Substitutions in a nanobody against an Hpt domain protein

The target was an Hpt domain protein from unclassified Methyloversatilis: MPPDSDIAANPVIDAVRIDDLRALLGDALDDILRTWLEDAPAGLAAARRAGQAGEPDALIKAIHGVKGSAGNVGAIELSEVSGVLERRLKRADPALDLDAELTRLDTCYTRAACHIRTLIRS

The starting nanobody, numbered sequentially along its chain, was: QVQLVESGGGLVQPGGSLRLSCAASGFTVSDHLMTWVRQAPGKGPEWIAVIFLSIPVPRTDSTKGRFTISRDNAKNTLYLQMTSLKPEDTALYYCAKDALRRRPTYYRGPGTQVTVSS

Modelled complex:
């Protein structure tokens, strides 16, 4: 439907949010970013398990968690793609290819993780 | 829709303890950066402690080792455990959701007053 869906791709990282977090949290931001890097794959794995088990409420909950924590640390691409998937799941979109969408989230995480590792100072 | 309600403040003697609570509704506290902030008369806001991704971060040297932020996810509630209270801790204490210095709008509660005096 949207003929220009690629006009404004989200940046991988919200640099303004990262700067604000650094100003507030100082060096503690490094620990928070490391925690996110370690925990986000578990959220994605939980989503994949829920999808394989045919558990739509658990799947939506896992995707909501990924969206929220990614947005909080400034992984805006992953957060936005997760939000689109969450909305499609809630409306039971018949065109949804869940495995493809979860693979897309894994790719977004990999890009975000690469960026976030460069932001950690210690 | 988003609502934060603080409680547990009051009058306490120096050296005493208080536990402040912040009951949240309209969102899940564990999904967000949550902050305790205090404001004493005639002073600007002071960020006391932050909890984010289950990591508590004390933010100010003036409360060094005396205040601990925590949360109870089942009750959707944020806490500030305060010990060894001093008169300098007298302030309005409030919790805030996603409070960053360059975000002009963030949700906070009305606050709970803590008064430390003999």
């Amino acid at each position: 439907m949207p003929p220009d869906s690629d006009i404004a791709a989200n940046p991988v990282i919200d640099a303004v949010r990262i700067d604000d977090l650094r100003a507030l949290l100082g060096d503690a931001l490094d620990d928070i970013l490391r925690t996110w890097l370690e925990d986000a794959p578990a959220g994605l794995a939980a989503a994949r398990r829920a999808g394989q088990a045919g558990e739509p409420d658990a799947l939506i909950k896992a995707i909501h968690g990924v969206k929220g924590s990614a947005g909080n640390v400034g992984a805006i691409e992953l957060s936005e793609v997760s939000g689109v998937l969450e909305r499609r799941l809630k409306r039971a979109d018949p065109a949804l290819d869940l495995d493809a969408e979860l693979t897309r989230l894994d790719t977004c995480y990999t890009r975000a993780a690469c960026h976030i590792r460069t932001l950690i100072r210690s | 829709q988003v609502q934060l309600v603080e409680s547990g403040g009051g009058l306490v003697q120096p050296g005493g303890s208080l536990r402040l609570s912040c009951a949240a509704s309209g969102f899940t506290v564990s999904d967000h950066l949550m902050t305790w902030v205090r404001q004493a008369p005639g002073k600007g806001p002071e960020w006391i402690a932050v909890i984010f991704l289950s990591i508590p971060v004390p933010r100010t040297d003036s409360t060094k080792g005396r205040f601990t932020i925590s949360r109870d996810n089942a009750k959707n509630t944020l806490y500030l455990q305060m010990t060894s209270l001093k008169p300098e801790d007298t302030a309005l204490y409030y919790c805030a959701k996603d409070a960053l210095r360059r975000r002009p709008t963030y949700y906070r509660g009305p606050g709970t007053q803590v008064t430390v005096s003999s």

All structures and binding effects described here were computed, and would need experiments to confirm them.

Round 1 made Ile55→Thr in CDR2, and predicted affinity was essentially unchanged, so the starting design remained the parent. Isoleucine had rested against the target's Asp31, Ile32 and Thr35, whereas threonine reached only Ile32. A smaller β-branched side chain apparently sufficed here.

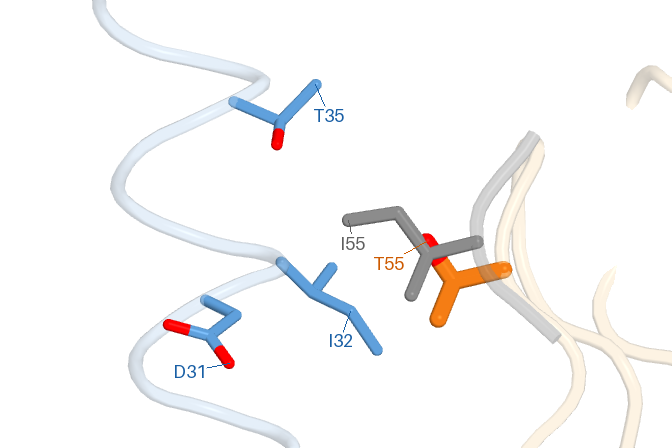
Ile55→Thr beside target Asp31, Ile32 and Thr35, with the old side chain gray, the new one orange and target residues blue. The close-ups each come from a single predicted structure, whose polar contacts are dashed; the text counts only contacts that most of the models share.

In round 2, Leu53→Gly in CDR2 was computed to be unfavorable and was dropped. The leucine had lain against the target's Trp36, and the glycine variant could not be placed reliably. Removing a hydrophobic contact and loosening the backbone could both have contributed.

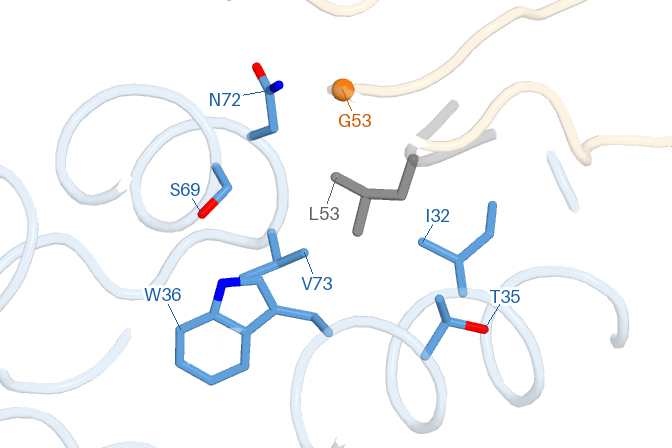
Leu53→Gly near target Ile32, Trp36, Ser69 and Val73.

Round 3 combined Phe52→Tyr in CDR2 with Asp98→Thr in CDR3; predicted affinity was lower, and neither was kept. Phe52 had sat among the target's Ile32, Asn72 and Val73, while Asp98 only grazed Asn72. The variant had no dependable binding geometry. A hydroxyl may have been costly in that partly hydrophobic site, but the two effects could not be separated.

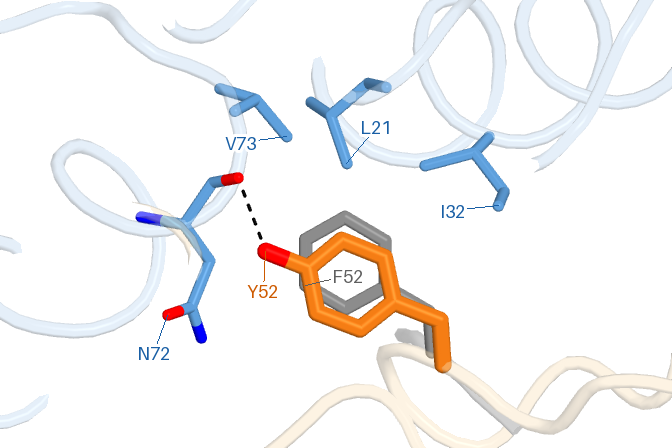
Phe52→Tyr among target Leu21, Ile32, Asn72 and Val73.

Round 4 paired Phe52→Ile in CDR2 with Pro104→Leu in CDR3, and predicted affinity was much higher. This became the parent. Ile52 kept the contacts with target Ile32 and Asn72 but gave up Val73, and neither residue at 104 touched the target consistently. New hydrogen bonds joined binder Asp31 to target His64 and the binder's Leu33 backbone to target Asn72, while Leu53 reached target Ser69. A smaller residue at 52 may have let the loops seat better, or losing proline may have relaxed CDR3; the gain belonged to the pair.

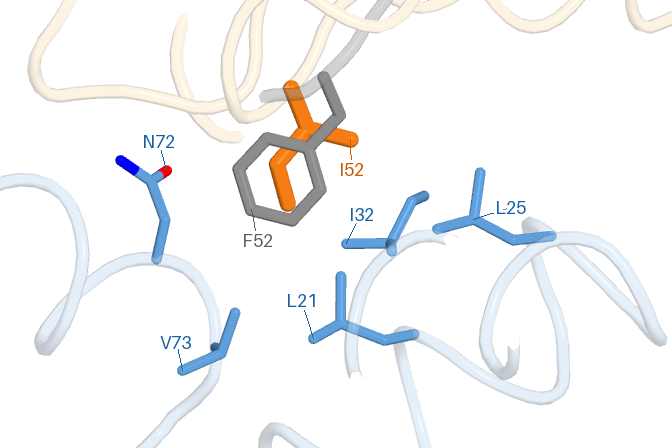
Phe52→Ile among target Leu21, Leu25, Ile32, Asn72 and Val73.

Ile55→Pro in CDR2, in round 5, was expected to reduce affinity sharply and was discarded. Isoleucine had contacted the target's Ile32 and Thr35, and no convincing complex emerged with proline. Since threonine had been tolerated in the earlier parent, proline's restricted backbone and missing amide hydrogen were likelier causes than its size.

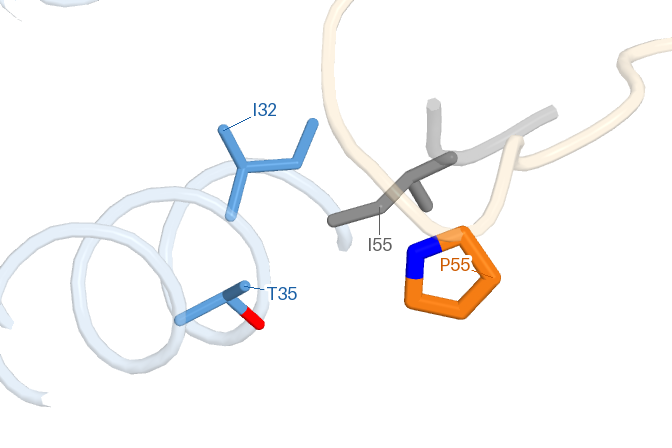
Ile55→Pro laid onto the parent's pose, beside target Ile32 and Thr35.

Round 6 tried Leu33→Phe in CDR1, which was computed to be strongly unfavorable and was not retained. Leu33 had touched target Leu24 with its side chain and hydrogen-bonded to target Asn72 through its backbone. The variant's placement was uncertain, but a rigid ring may have been too bulky to preserve both interactions.

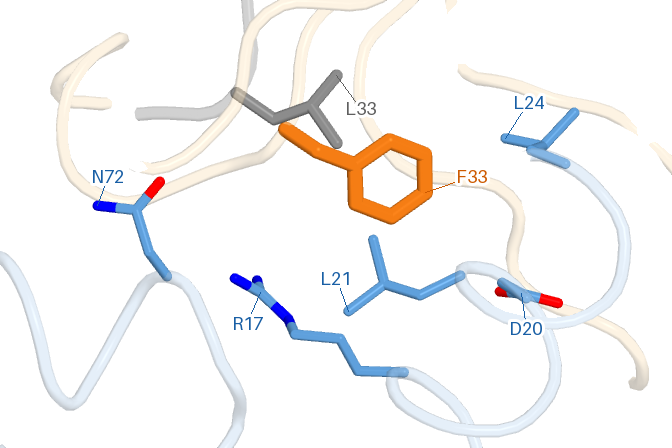
Leu33→Phe near target Asp20, Leu21, Leu24 and Asn72.

With His32→Tyr in CDR1, round 7 gave higher predicted affinity and a new parent. Both side chains merely brushed the target's Asn72, so direct contact did not explain the gain. Elsewhere, binder Asp98 formed a salt bridge with target Arg17, and binder Val57 lost contact with target Ala28. The tyrosine may have acted indirectly, by adjusting how the loops sat.

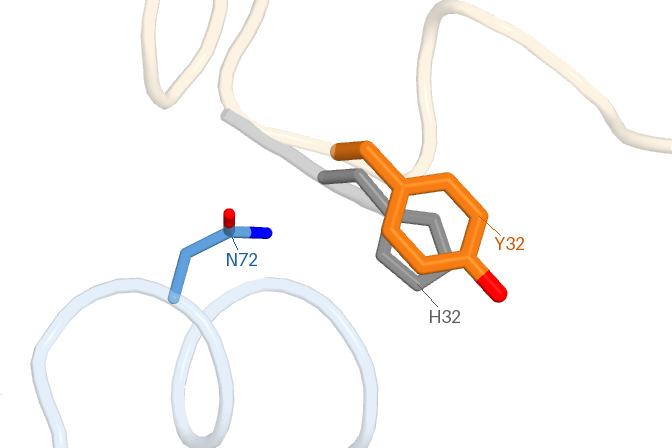
His32→Tyr beside target Asn72.

Round 8 introduced Asp31→Tyr in CDR1 and Ile55→Met in CDR2. Predicted affinity was much lower, and the parent stood. Tyr31 kept the backbone bond to target Asn72, but replaced the hydrogen bond to target His64 with packing against His64 and Gly65. Met55 touched the target's Asp31 and Ile32 instead of Ile32 and Thr35. The lost hydrogen bond was a plausible cost, although methionine could have shared the blame.

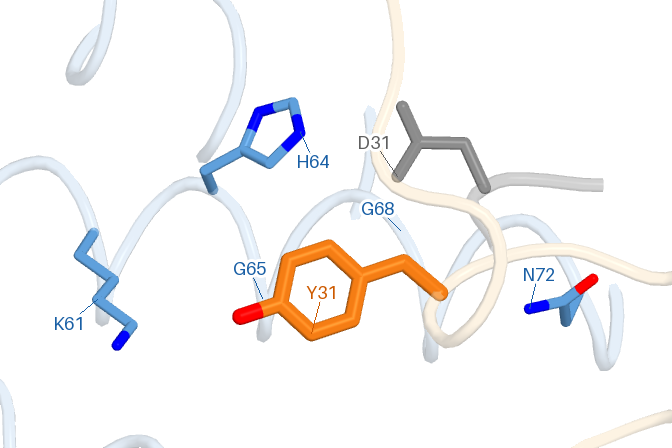
Asp31→Tyr near target His64, Gly65, Gly68 and Asn72.

In round 9, Arg101→Phe in CDR3 left predicted affinity about level and was not carried forward. Phenylalanine preserved the contact with target Ala23 but could not make arginine's salt bridge to target Asp20. That bridge seemed to contribute little net benefit, as is common when water competes for the charges.

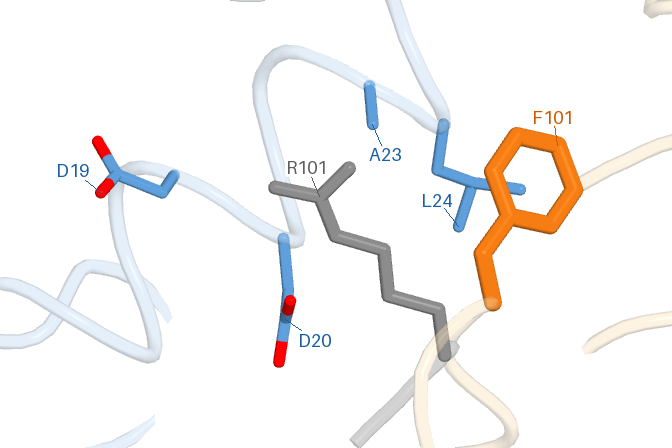
Arg101→Phe near target Asp19, Asp20, Ala23 and Leu24.

Round 10 made Tyr106→Phe in CDR3, which was expected to enhance affinity and was adopted into the parent. Tyrosine had made no persistent target contact, and phenylalanine only skimmed target Leu24, but the nanobody shifted. Its Arg59 gained packing against target Leu25 and a hydrogen bond to that residue's backbone, and its Val57 regained target Ala28. In exchange, Leu53 left target Val73, and Leu100 and Arg102 stopped packing against target Asp20. The benefit of removing the hydroxyl probably came through this repositioning.

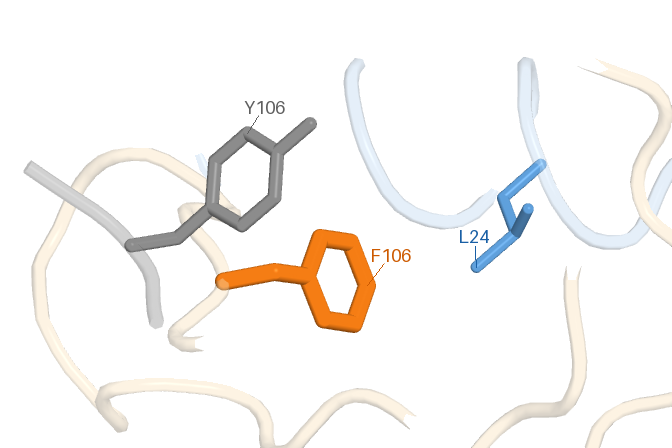
Tyr106→Phe beside target Leu24.

Ile52→Asn in CDR2 and Leu100→Tyr in CDR3 came together in round 11, were computed to be highly unfavorable, and were dropped. Ile52 had contacted target Ile32 and Asn72, and Leu100 target Gly71 and Asn72. With no trustworthy model of the variant complex, a polar amide beside Ile32 and a larger, hydroxyl-bearing ring at 100 both remained possible causes.

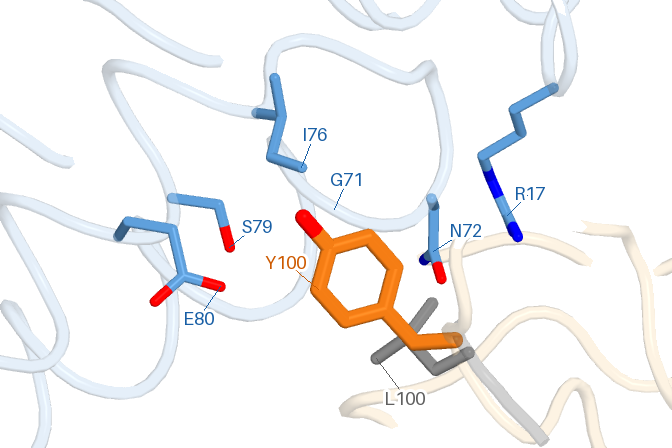
Leu100→Tyr near target Arg17, Gly71, Asn72 and Ile76.

Round 12 tested Leu53→Lys in CDR2; predicted affinity was far lower, so leucine stayed. It had nestled against the target's Ile32, Trp36 and Ser69, and lysine traded all of these for a salt bridge with target Asp39. Binder Leu33 and Arg59 also lost their holds on target Leu24 and Leu25, respectively. The new charge pair apparently could not repay the lost hydrophobic packing.

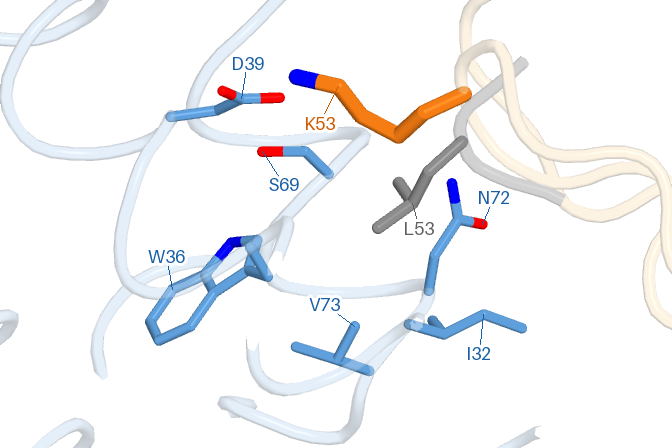
Leu53→Lys near target Ile32, Trp36, Asp39 and Ser69.

Round 13 combined Leu53→Val in CDR2 with the reversion Phe106→Tyr in CDR3, a pair expected to reduce affinity greatly. The parent was unchanged. Valine still met target Ile32 and Trp36 but fell short of Ser69, and Tyr106 lost the light touch on target Leu24. Among other changes, Arg59 lost its bond to the target's Leu25 backbone, while Arg102 gained a salt bridge to target Asp20. Undoing round 10 probably accounted for some of the decline, leaving valine's share uncertain.

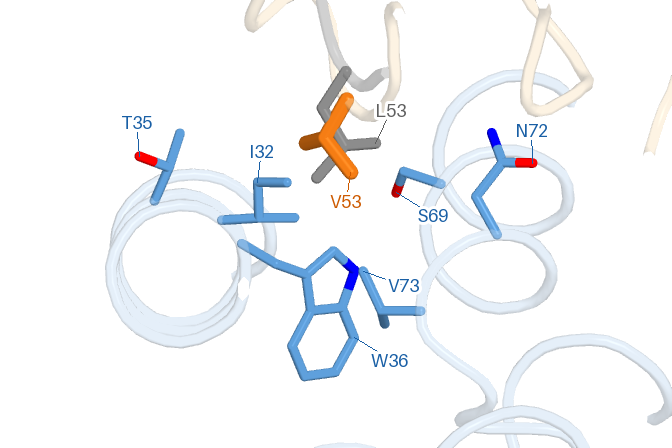
Leu53→Val near target Ile32, Thr35, Trp36 and Ser69.

For Leu104→Arg in CDR3, in round 14, predicted affinity was much lower, and the variant was set aside. In this parent, Leu104 lay against the target's Asp20, Leu21 and Leu24 and made a backbone hydrogen bond with Asp20. Arginine made no lasting contact, and Arg59 came away from target Leu25. Although position 104 had looked uninvolved in round 4, it now seemed to need a hydrophobic side chain against this helix.

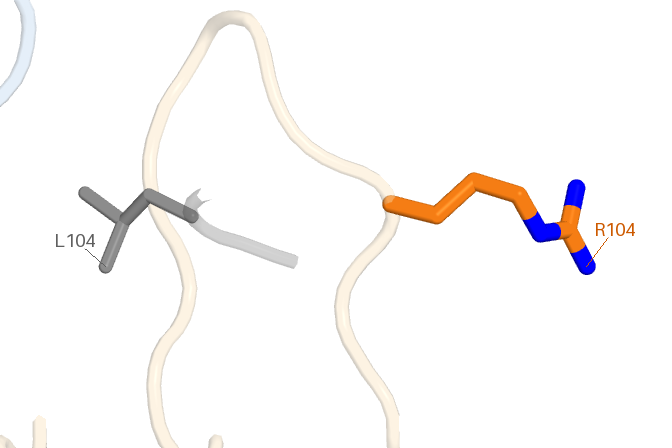
Leu104→Arg, with the parent laid onto the new pose and no target residue close enough to draw.

Round 15 made Asp31→Asn in CDR1 and Arg103→Lys in CDR3, which together were computed to be very unfavorable and were not kept. Asn31 retained the backbone bond to target Asn72 but exchanged target His64 for Gly68. Arg103 had contacted target Val16 and formed a salt bridge with Asp20, whereas lysine held neither, and the nanobody shifted. Both substitutions were chemically conservative, yet each lost a specific polar interaction, so either could have mattered.

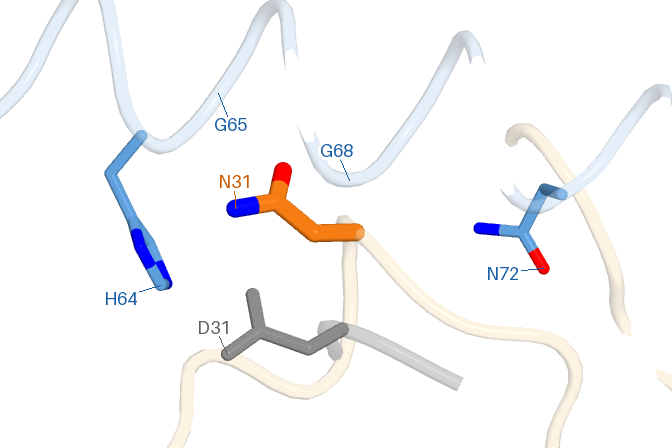
Asp31→Asn near target His64, Gly65, Gly68 and Asn72.

In round 16, Leu100→Phe in CDR3 was computed to be roughly neutral, and the parent kept its leucine. The ring touched target Arg17 and Gly71 in place of Gly71 and Asn72. Leu53 gained target Val73, while Arg101 lost a backbone hydrogen bond with target Arg17 and Arg102 lost its salt bridge to target Asp14. Gains and losses may have cancelled.

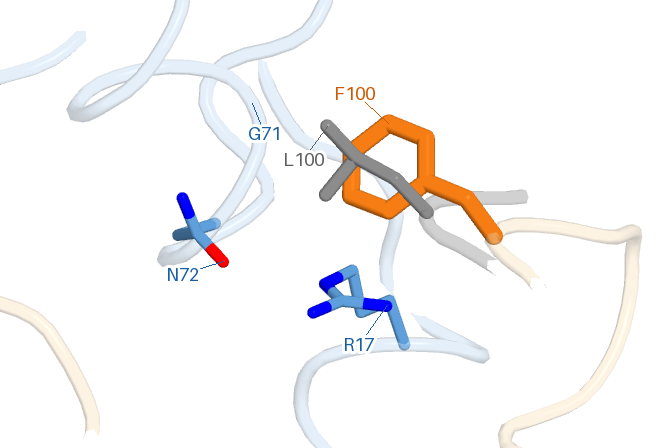
Leu100→Phe beside target Arg17, Gly71 and Asn72.

Arg102→Ile in CDR3 lowered predicted affinity in round 17 and was rejected. Arginine had paired with the target's Asp14, but isoleucine found no stable partner. The nanobody moved, with Arg59 leaving target Leu25 and Leu100 trading target Gly71 for Arg17 and Asp20. A nonpolar side chain could offer the carboxylate no hydrogen bond, which may have released the loop.

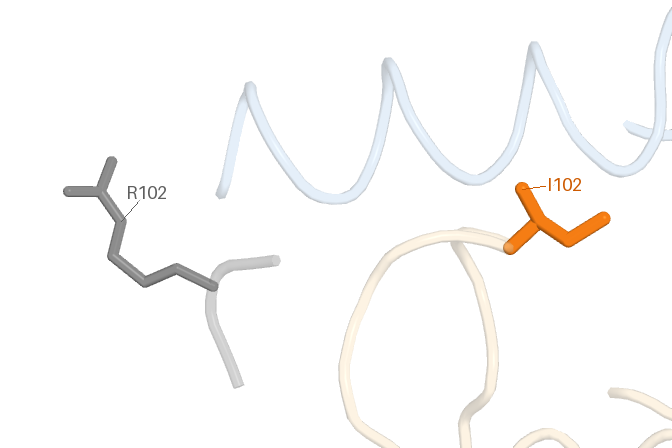
Arg102→Ile, with the parent laid onto the new pose and no target residue near enough to show.

Round 18 made two CDR1 substitutions, Asp31→Gln and Leu33→Ile; predicted affinity fell steeply, and neither was adopted. Both positions kept their backbone bonds to target Asn72. However, Gln31 touched target His64 without hydrogen-bonding to it, and Ile33 leaned on target Asn72 instead of Leu24. Arg59 again lost target Leu25. The backbone bonds alone appeared insufficient, though neither substitution was tested separately.

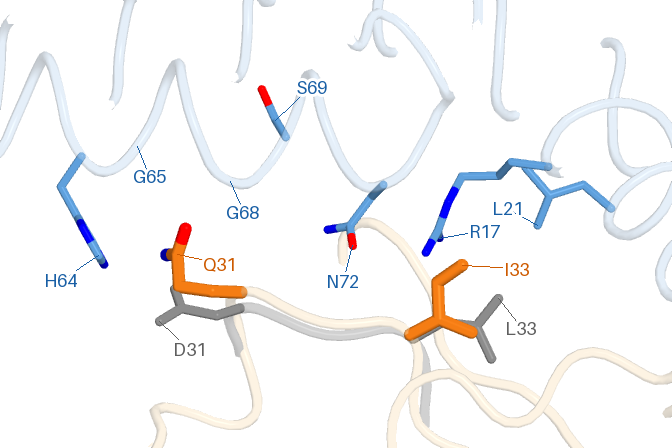
Asp31→Gln and Leu33→Ile near target Leu21, His64, Gly68 and Asn72.

Round 19 tried Arg102→Ser in CDR3, with little change in predicted affinity and no change of parent. Serine replaced the salt bridge to target Asp14 with a hydrogen bond, and its backbone bonded to that of target Arg17. Set beside the isoleucine result, this suggested that a polar partner for Asp14 mattered more than positive charge.

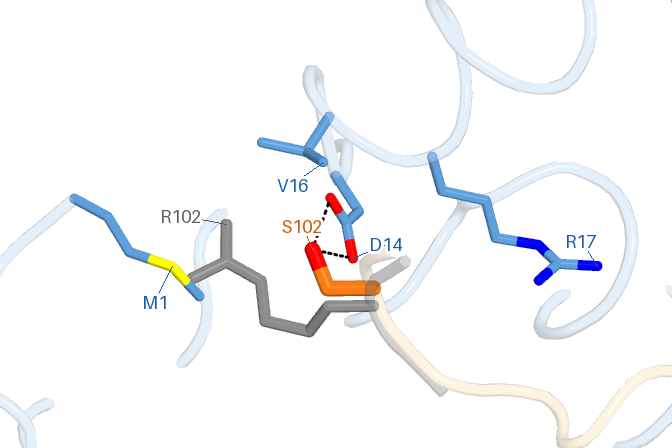
Arg102→Ser near target Asp14, Val16 and Arg17.

The best design overall was the parent from round 10, carrying His32→Tyr, Phe52→Ile, Pro104→Leu and Tyr106→Phe. Its predicted affinity was much higher than that of the start, and its interface was modelled with confidence.

Its sequence was: QVQLVESGGGLVQPGGSLRLSCAASGFTVSDYLMTWVRQAPGKGPEWIAVIILSIPVPRTDSTKGRFTISRDNAKNTLYLQMTSLKPEDTALYYCAKDALRRRLTFYRGPGTQVTVSS

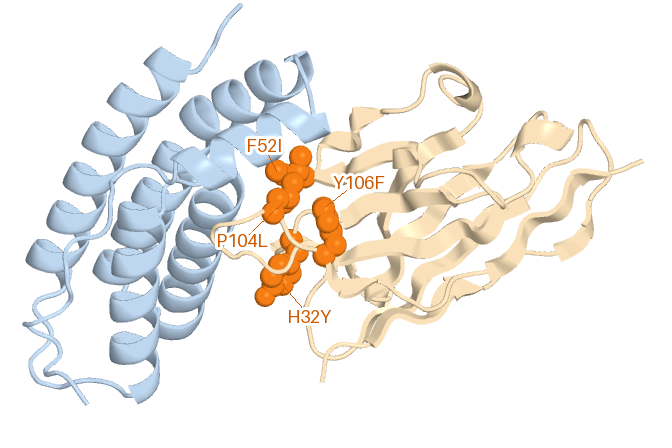
The final complex, with the target pale blue, the binder pale orange and side chains that differ from the start as orange spheres.

The predictions favored a binder that covered the target's helical hydrophobic surface with closely fitting, mostly aliphatic side chains. Binder Leu33, Trp47, Val50, Val57 and Leu104 covered the patch around target Leu21, Leu24 and Leu25, while Ile52, Leu53 and Ile55 covered target Ile32, Thr35 and Trp36. Leucine fared best at 33, 53 and 104, and position 55 also accepted threonine. Binder Tyr32 and Phe106 were favored despite scant direct contact.

Around that core, the predictions favored specific polar links from binder to target: Asp31 to His64, the CDR1 backbone to Asn72, Asp98 to Arg17, Arg103 to Asp20, and arginine or serine at 102 to Asp14. Binder Arg59 was never varied, but its bond to the target's Leu25 backbone repeatedly vanished in variants with lower predicted affinity. Positions 100 and 101 tolerated phenylalanine. The single substitutions to avoid were phenylalanine at 33, glycine or lysine at 53, proline at 55, isoleucine at 102 and arginine at 104. Replacing binder Asp31 or Arg103, or adding a polar group at 52, was also disfavored, though only on the evidence of paired substitutions.